# Side-chain replacements in a minibinder against a DUF47 family protein

The target was a DUF47 family protein, or possibly one domain of it, from a Candidatus Woesearchaeota archaeon. Its site ran along helices from both ends of the chain, with hydrophobic side chains flanked by polar and charged ones, and extended onto nearby loops.

Target sequence: MVISQELDSIFAKERDVSTHLKDIGVLLLDISDSVKAKLSEKDVEEVKGLVSTFVMNCDAITDDIAAAEAVLKKVRKKNIQLCRGPVNVAEIKTHLKALHDAAKRLKGNARQFIEARDREMVFQEMNKDYTELLGTLTELMTETS

The binder had 74 residues, in two helices joined by a loop.

Starting sequence: RRLRRAREEFKEQFNALSQAILEEIEEGRRRGDSGDEEREERRERFSELFDPLQEIMEKMHEMNKEEEKERRRR

Folding the sequences together gives this model.
């Protein structure tokens, strides 16, 4: 066994998630200009486009995470044995769930941004969710690599 | 030994880049209403931070695969 097929599959999803997080980060930068400003009708349409793309990336992340979770459901052992030591399956599952939950919250907050009574507060929540996604992905990579 | 040290260095780089990325996003929120040129410069800086992060991910995975490949060579 060169490497666990499960770990290869999970890494592929981690890579896909990181790519969507890059796109989401750029979108956060673009949306940040609309947090405090009064939006014209034209500006609202532009921001709607950004939010739509943002939500698509969140959905892609949740799909990748669900696929990784499905891979781990097939693993019966507590650990995947590697030269560097055992990889704990329960810890991987915990971090995948944290990623999944954060991505869902981020999606929900992004959908509320334009119509929010307090757009700054919603944007702060989006930043919090994004921070959690990055931090949790880092932990997951440390576990699986 | 060498692999363990390299893995530690990659983790340190990952954490540092993640923190820098988060700071770029927060700076954008605080400033707001940027001009097109400034916005493009921030996108570029963001990519310059994020791309090495993805390279570290690939390198760590490649190192793990090579280590496992060596173990299997009876």
């Amino acid at each position: 066994m060169v490497i666990s097929q499960e770990l290869d599959s999970i890494f592929a999803k981690e890579r896909d998630v990181s790519t969507h997080l890059k796109d989401i980060g750029v979108l956060l930068l673009d949306i940040s200009d609309s947090v405090k400003a009064k939006l014209s009708e034209k500006d609202v349409e532009e921001v709607k486009g950004l939010v739509s793309t943002f939500v698509m990336n969140c959905d892609a992340i949740t799909d990748d995470i669900a696929a990784a979770e499905a891979v781990l459901k097939k693993v019966r052992k507590k650990n995947i044995q590697l030269c560097r030591g055992p990889v704990n399956v329960a810890e991987i599952k915990t971090h995948l769930k944290a990623l999944h939950d954060a991505a869902k919250r981020l999606k929900g907050n992004a959908r509320q941004f334009i119509e929010a009574r307090d757009r700054e507060m919603v944007f702060q929540e989006m930043n919090k969710d994004y921070t959690e996604l990055l931090g949790t992905l880092t932990e997951l990579m440390t576990e699986t690599s | 030994r060498r692999l363990r040290r390299a893995r530690e260095e990659f983790k340190e780089q990952f954490n540092a880049l993640s923190q820098a990325i988060l700071e770029e996003i927060e700076e954008g929120r605080r400033r707001g209403d940027s001009g097109d040129e400034e916005r493009e410069e921030r996108r570029e800086r963001f990519s310059e931070l994020f791309d090495p992060l993805q390279e570290i991910m690939e390198k760590m995975h490649e190192m793990n695969k090579e280590e496992e490949k060596e173990r299997r060579r009876r």

All structures and changes in binding were computed, and none was checked by experiment. In each round, a script made three replacements in the parent sequence, meaning the best binder so far.

## The binder loop and its flanks

Round 1 combined Gly32Leu, Ser34Ala and Arg72Ala. In the loop, Gly32 had grazed target Asp33 and Ser34 had hydrogen-bonded to it, while Arg72, near the end of helix 2, had rested on target Met1. Predicted affinity turned out lower. Leu32 lay against target Ser32 and Lys36, but neither alanine held a contact, and binder Arg42 lost its salt bridge to target Asp33. Poorer pairing with that carboxylate may have outweighed the new packing.

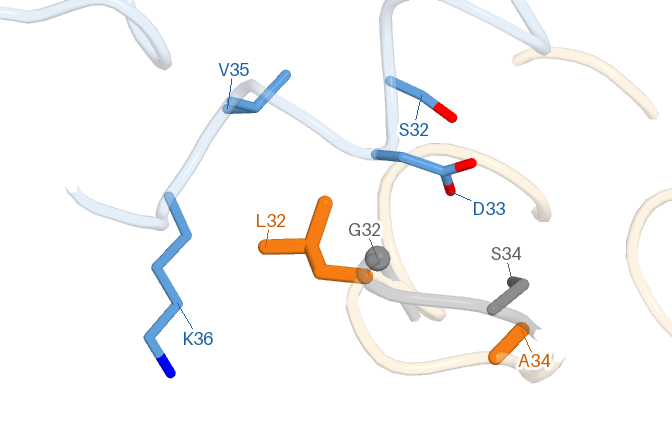
Gly32Leu and Ser34Ala near target Ser32, Asp33 and Lys36, with old side chains gray, new ones orange and target residues blue. The close-ups each come from a single predicted structure, whose polar contacts are dashed; the description keeps to bonds found in a majority of the models.

Round 2 introduced Gly28Tyr, Arg39Lys and Glu68Phe. Gly28 had brushed target Ser32, Arg39 had paired with target Asp33, and Glu68 had contacted target Ile3, Leu82 and Cys83. Against the parent sequence, the variant was predicted to bind about equally well, and it was not kept. Tyr28 packed against target Ser32, Val35 and Phe123 and hydrogen-bonded to Glu120 and Gln124. Lys39 switched to target Glu46, and Phe68 to target Met1. Gains and losses may have cancelled.

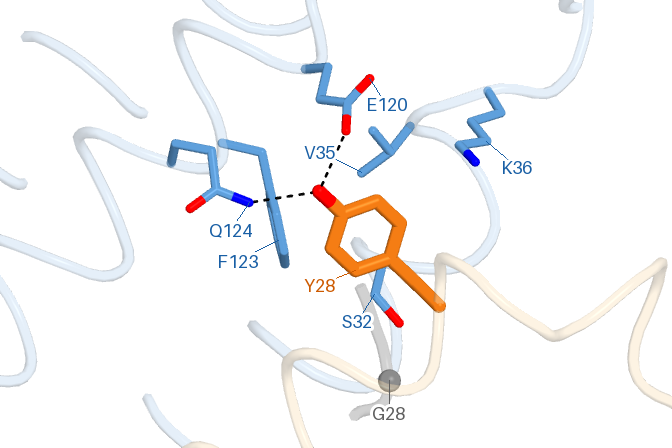
Gly28Tyr with target Ser32, Val35, Glu120, Phe123 and Gln124.

## The middle of the site

Round 3 made Arg42Tyr, Phe46Met and Glu58Trp in helix 2. Arg42 and Glu58 had formed salt bridges with target Asp33 and Arg15, respectively, and Phe46 had covered target Lys22, Gly25, Val26 and Leu29. The result was a large predicted affinity loss. Both bridges disappeared, and Met46 reached only target Gly25 and Val26. Glycine leaves a flat patch on a helix, which a ring probably covered better than flexible methionine.

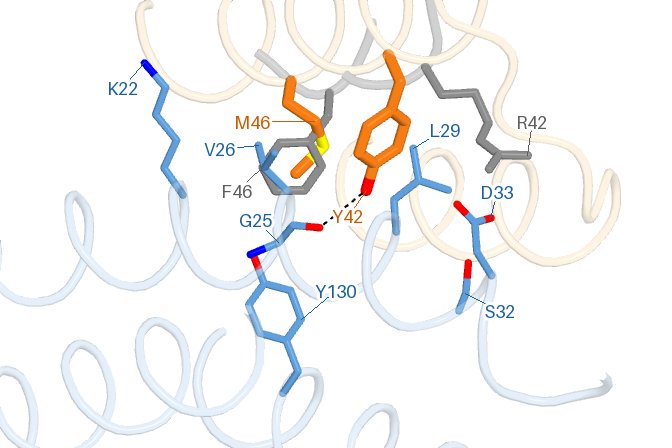
Phe46Met and Arg42Tyr with target Lys22, Gly25, Val26, Leu29 and Asp33.

Round 4 tested Phe50Ala, Lys65Arg and Glu67Met. Phe50 had sat among target Ser18, Leu21, Lys22 and Leu134, Lys65 had skimmed the target's N-terminal segment, and Glu67 had touched target Cys83. Computed affinity came out far lower. The binder could not be placed reliably, leaving its contacts unknown. Removing a ring that spanned two target helices plausibly left a cavity.

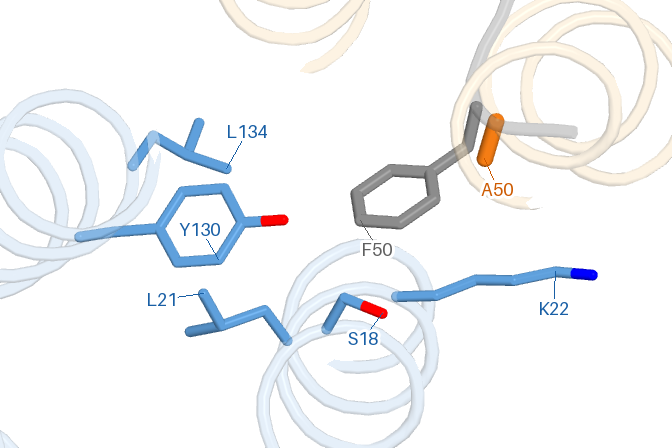
Phe50Ala with target Ser18, Leu21, Lys22 and Leu134.

Round 5 brought Phe14Tyr, Ser18Ala and Gln54Ala. Phe14 had leaned on target Thr138, binder Ser18 had lacked a stable partner, and Gln54 had hydrogen-bonded to target Ser18 and Thr19. The variant was modelled to bind worse than the parent sequence. Tyr14 added backbone hydrogen bonds to target Leu134 and Gly135, but Ala54 held no contact. Leaving the two target hydroxyls without their amide partner was a likely cost.

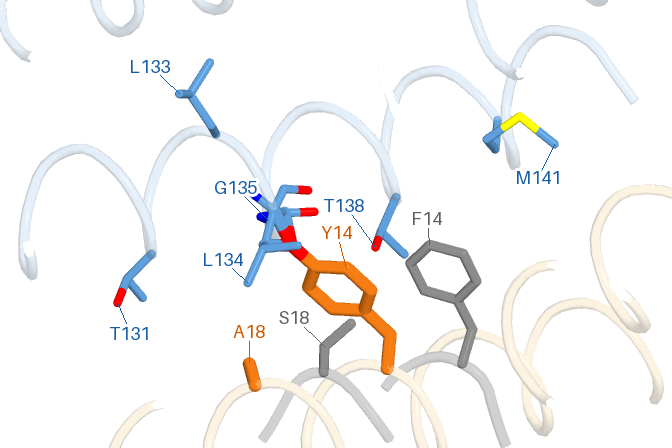
Phe14Tyr and Ser18Ala with target Leu134, Gly135 and Thr138.

Round 6 applied Glu26Tyr, Arg30Phe and Asp51Ser. Glu26 and Arg30 had only just reached target Gln124 and Lys36, whereas Asp51 had formed a salt bridge with target Lys22. A predicted affinity loss followed. Both rings made only glancing contact and Ser51 had no lasting partner, so apparently nothing repaid the lost charge pair.

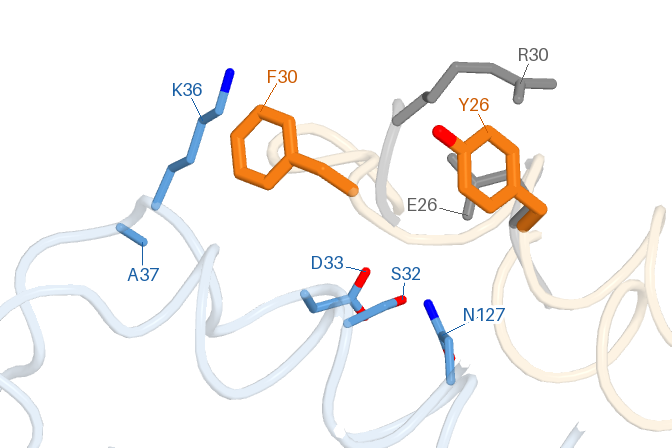
Arg30Phe and Glu26Tyr near target Lys36 and Asn127, with the old binder superimposed on the new pose.

Round 7 combined Phe50Asp, His61Glu and Arg72Val. Phe50 had spanned target Leu21 and Leu134, His61 had hydrogen-bonded to target Asp8 and packed against Phe11, and Arg72 had touched target Met1. Predicted affinity was far lower, and no dependable model of the complex emerged. Burying a carboxylate between leucines was probably costly, and Glu61 may also have repelled target Asp8.

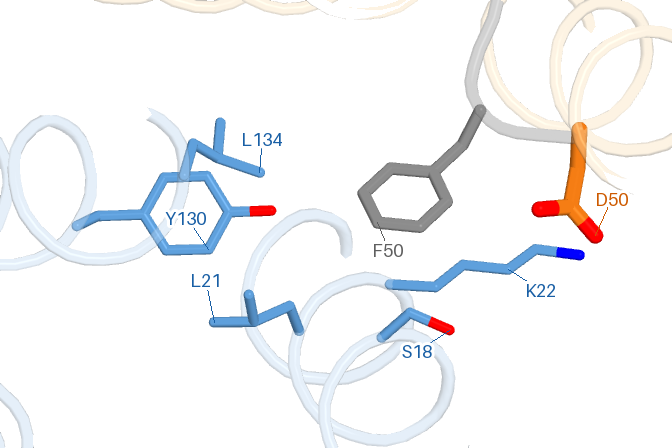
Phe50Asp near target Leu21, Lys22 and Leu134, with the variant superimposed on the earlier design's pose.

## Along helix 2 and the target's termini

Round 8 introduced Glu24Arg, Arg42Leu and Asn64Tyr. Glu24 had grazed target Leu29, Arg42 had paired with target Asp33, and Asn64 had rested on target Ser145. Relative to the parent sequence, binding was predicted to be worse. Tyr64 gained packing against target Ile3, Leu7 and Leu82, but Leu42 could form no salt bridge, and binder Ser34 also let go of target Asp33. As in round 1, added packing seemed not to compensate.

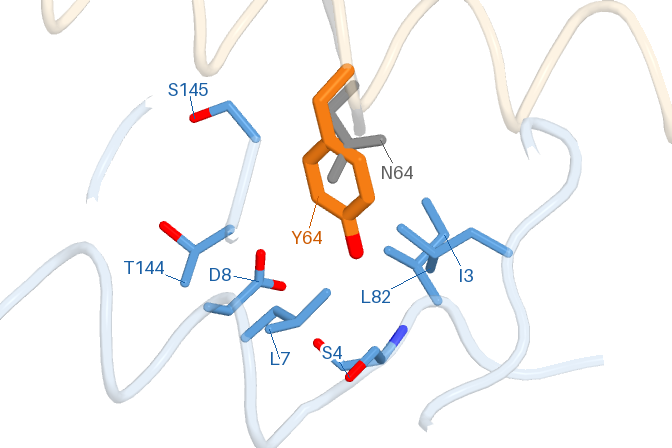
Asn64Tyr with target Ile3, Ser4, Leu7, Leu82 and Ser145.

Round 9 made Ser18Gln, Met57Glu and His61Met. Binder Ser18 had held no regular contact, Met57 had lain against target Phe11, Ser18 and Met141, and His61 had engaged target Asp8 and Phe11. The variant showed a computed affinity loss. Gln18 reached target Thr131, but Glu57 left target Phe11 and Met61 left target Asp8. A charge probably suited the nonpolar surroundings of position 57 less well than methionine.

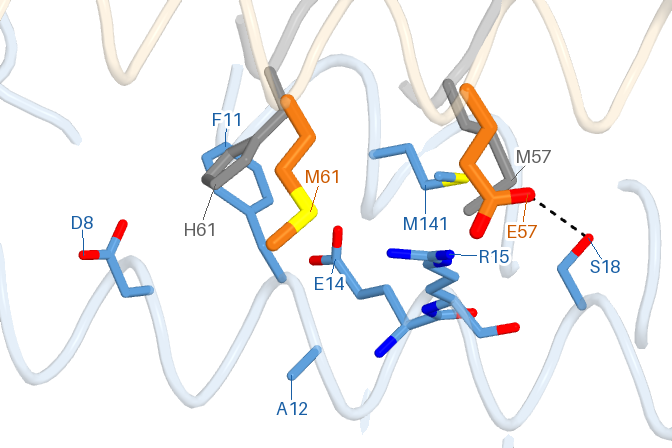
Met57Glu and His61Met with target Asp8, Phe11, Arg15 and Met141.

Round 10 tested Phe46Ser, Phe50Glu and Met60Tyr. The two rings had covered a stretch of target helix from Ser18 to Leu29, and Met60 had touched target Ser145. Modelled affinity turned out far lower. As with the earlier Phe50 variants, the binder's placement was uncertain, consistent with a need for hydrophobic bulk at the centre.

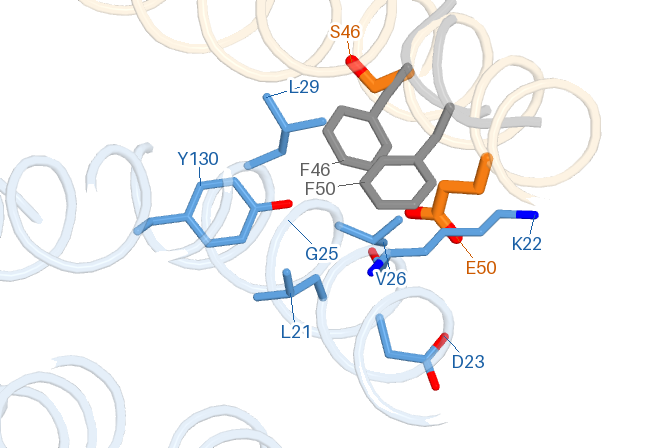
Phe50Glu and Phe46Ser near target Leu21, Lys22, Gly25 and Leu29, with the variant overlaid on the earlier design's pose.

Round 11 brought Phe14Tyr, His61Gln and Arg72Ala. Phe14 had contacted target Thr138, His61 target Asp8 and Phe11, and Arg72 target Met1. The variant was predicted to bind about as well as the parent sequence, which was retained. Gln61 hydrogen-bonded to target Glu14, Arg15 and the Phe11 backbone. Binder Lys65 gained a salt bridge to target Asp8, while binder Glu58 lost its own to target Arg15. One polar network apparently stood in for another.

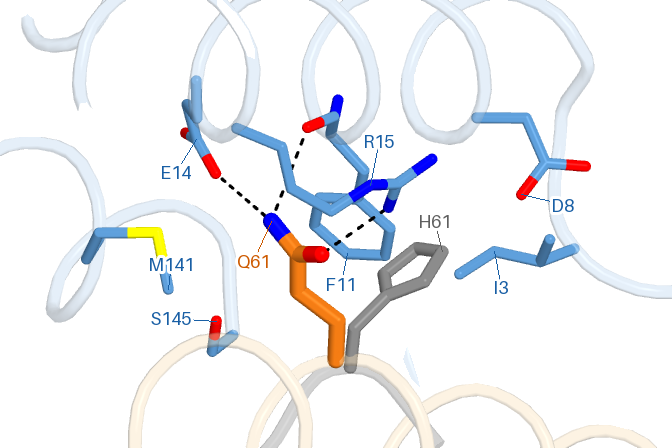
His61Gln with target Asp8, Phe11, Glu14 and Arg15.

## The target's C-terminal helix and the Cys83 loop

Round 12 applied Leu3Phe and Glu8Asp in helix 1 and Leu53Tyr in helix 2. None of the old residues had held a stable target contact. The result was a predicted affinity gain, and the variant became the parent sequence. Tyr53 packed against target Leu134 and hydrogen-bonded to Thr138, while binder Lys11 and Ser18 gained hydrogen bonds nearby. Phe3 and binder Asp8 stayed unengaged, so the likeliest contributor, although never tested alone, was tyrosine offering a ring to the leucine and a hydroxyl to the threonine.

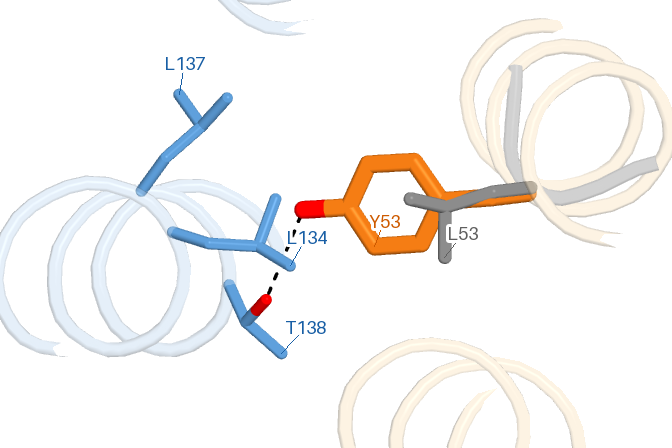
Leu53Tyr with target Leu134, Leu137 and Thr138.

Round 13 combined Phe14Tyr, Leu22Met and Glu68Phe. Phe14 had covered target Thr138, Met141 and Thr142, and Leu22 target Tyr130, Thr131 and Leu134. Glu68 had hydrogen-bonded to the backbone of target Cys83. Against the new parent sequence, computed binding was worse. Tyr14 kept the same partners, Met22 lost target Tyr130, and Phe68 traded the hydrogen bond for wider packing. Since Phe14Tyr and Glu68Phe had each appeared in a neutral round, a poorer fit at position 22 was one possible cause.

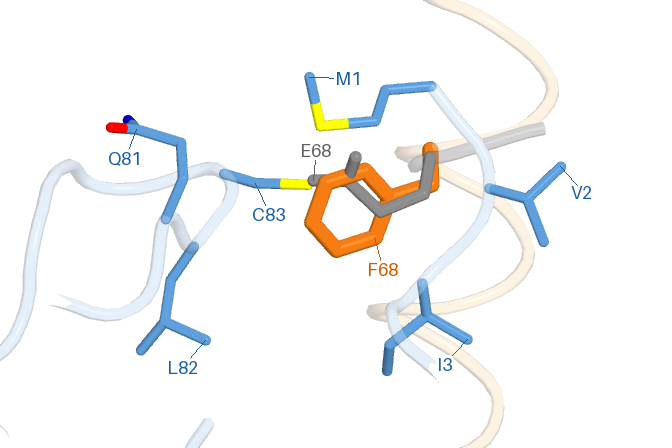
Glu68Phe with target Met1, Val2, Ile3, Leu82 and Cys83.

## The target helix from Ser18 to Leu29

Round 14 introduced Phe14Leu, Phe46Tyr and Arg72Ala. Phe14 had lain on target Thr138, Met141 and Thr142, and Phe46 on target Lys22, Gly25, Val26 and Leu29. Arg72 had skimmed target Met1 and Val2. Predicted affinity turned out higher, and all three were carried forward. Leu14 kept target Thr138 and Met141, and Ala72 had no partner. Tyr46 preserved the ring's packing and added hydrogen bonds to target Tyr130 and the backbone of Leu21 and Lys22. These bonds plausibly helped, though no variant isolated them.

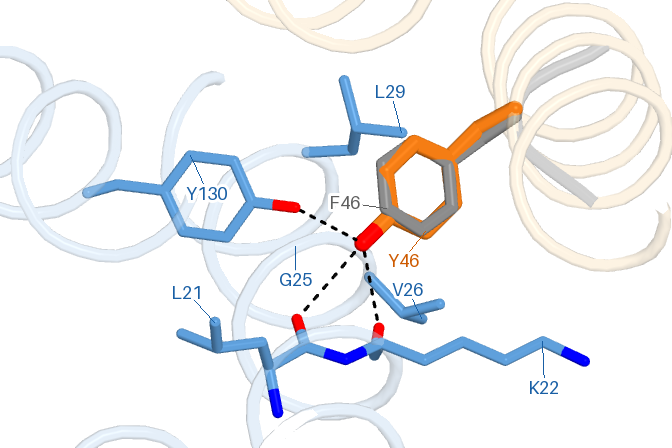
Phe46Tyr with target Leu21, Lys22, Gly25 and Tyr130.

Round 15 made Glu24Phe, Ile25Tyr and Arg39Ser. Glu24 had brushed target Leu29, Ile25 had fitted against target Gly25, Leu29 and Tyr130, and Arg39 had paired with target Asp33. A predicted affinity loss resulted. Both rings reached target Leu29, but Ser39 made no salt bridge, binder Leu22 lost target Tyr130, and binder Arg29 lost target Phe123 and Asn127. The added bulk may have displaced its neighbours.

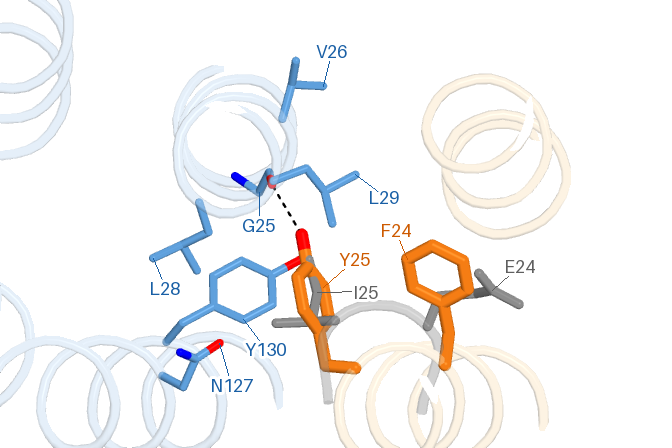
Ile25Tyr and Glu24Phe with target Gly25, Leu28, Leu29 and Tyr130.

Round 16 tested Gln54Arg, Glu68Pro and Arg71Asn. Gln54 had hydrogen-bonded to target Ser18 and Thr19, and Glu68 and Arg71 had both contacted target Cys83. Computed affinity was far lower. Arg54 kept the bond to target Thr19 but brought a positive charge close to Lys22. Pro68 lost the hydrogen bond to target Cys83, and Asn71 disengaged. Charge repulsion and helix disruption by proline were both plausible causes.

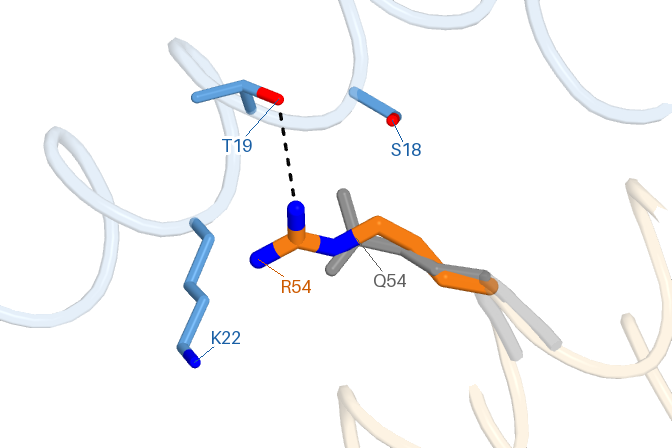
Gln54Arg with target Ser18, Thr19 and Lys22.

## The whole interface

The best design came from round 14 and carried Leu3Phe, Glu8Asp, Phe14Leu, Phe46Tyr, Leu53Tyr and Arg72Ala. It was predicted to bind far better than the starting binder, and its interface was modelled with confidence.

Final sequence: RRFRRARDEFKEQLNALSQAILEEIEEGRRRGDSGDEEREERRERYSELFDPYQEIMEKMHEMNKEEEKERARR

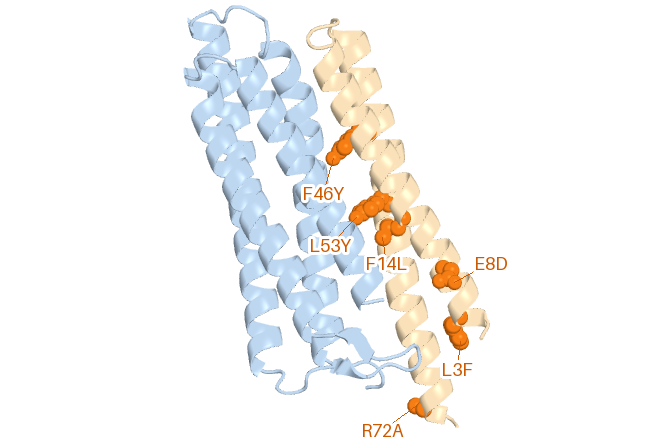
The final complex, with the target pale blue, the binder pale orange and side chains that differ from the start as orange spheres.

Because replacements came in groups, preferences at single positions remained inferences. The predictions favored an aromatic centre on binder helix 2: phenylalanine at 50 between target Leu21 and Leu134, tyrosine at 46 over target Gly25, and tyrosine at 53 beside target Leu134 and Thr138. Medium-sized nonpolar side chains suited the surrounding binder positions 14, 22, 25 and 57.

Around this centre, the predictions favored matched polar partners: binder Arg42 for target Asp33, Asp51 for target Lys22, and a neutral amide at 54 for target Ser18 and Thr19. Position 61 appeared to accept histidine or glutamine, and Arg72 seemed dispensable. They disfavored small or acidic residues at 50, loss of the ring at 46, negative charge at 57, positive charge at 54 and proline in helix 2. Extra rings at the rim brought no predicted gain when existing salt bridges were given up alongside them.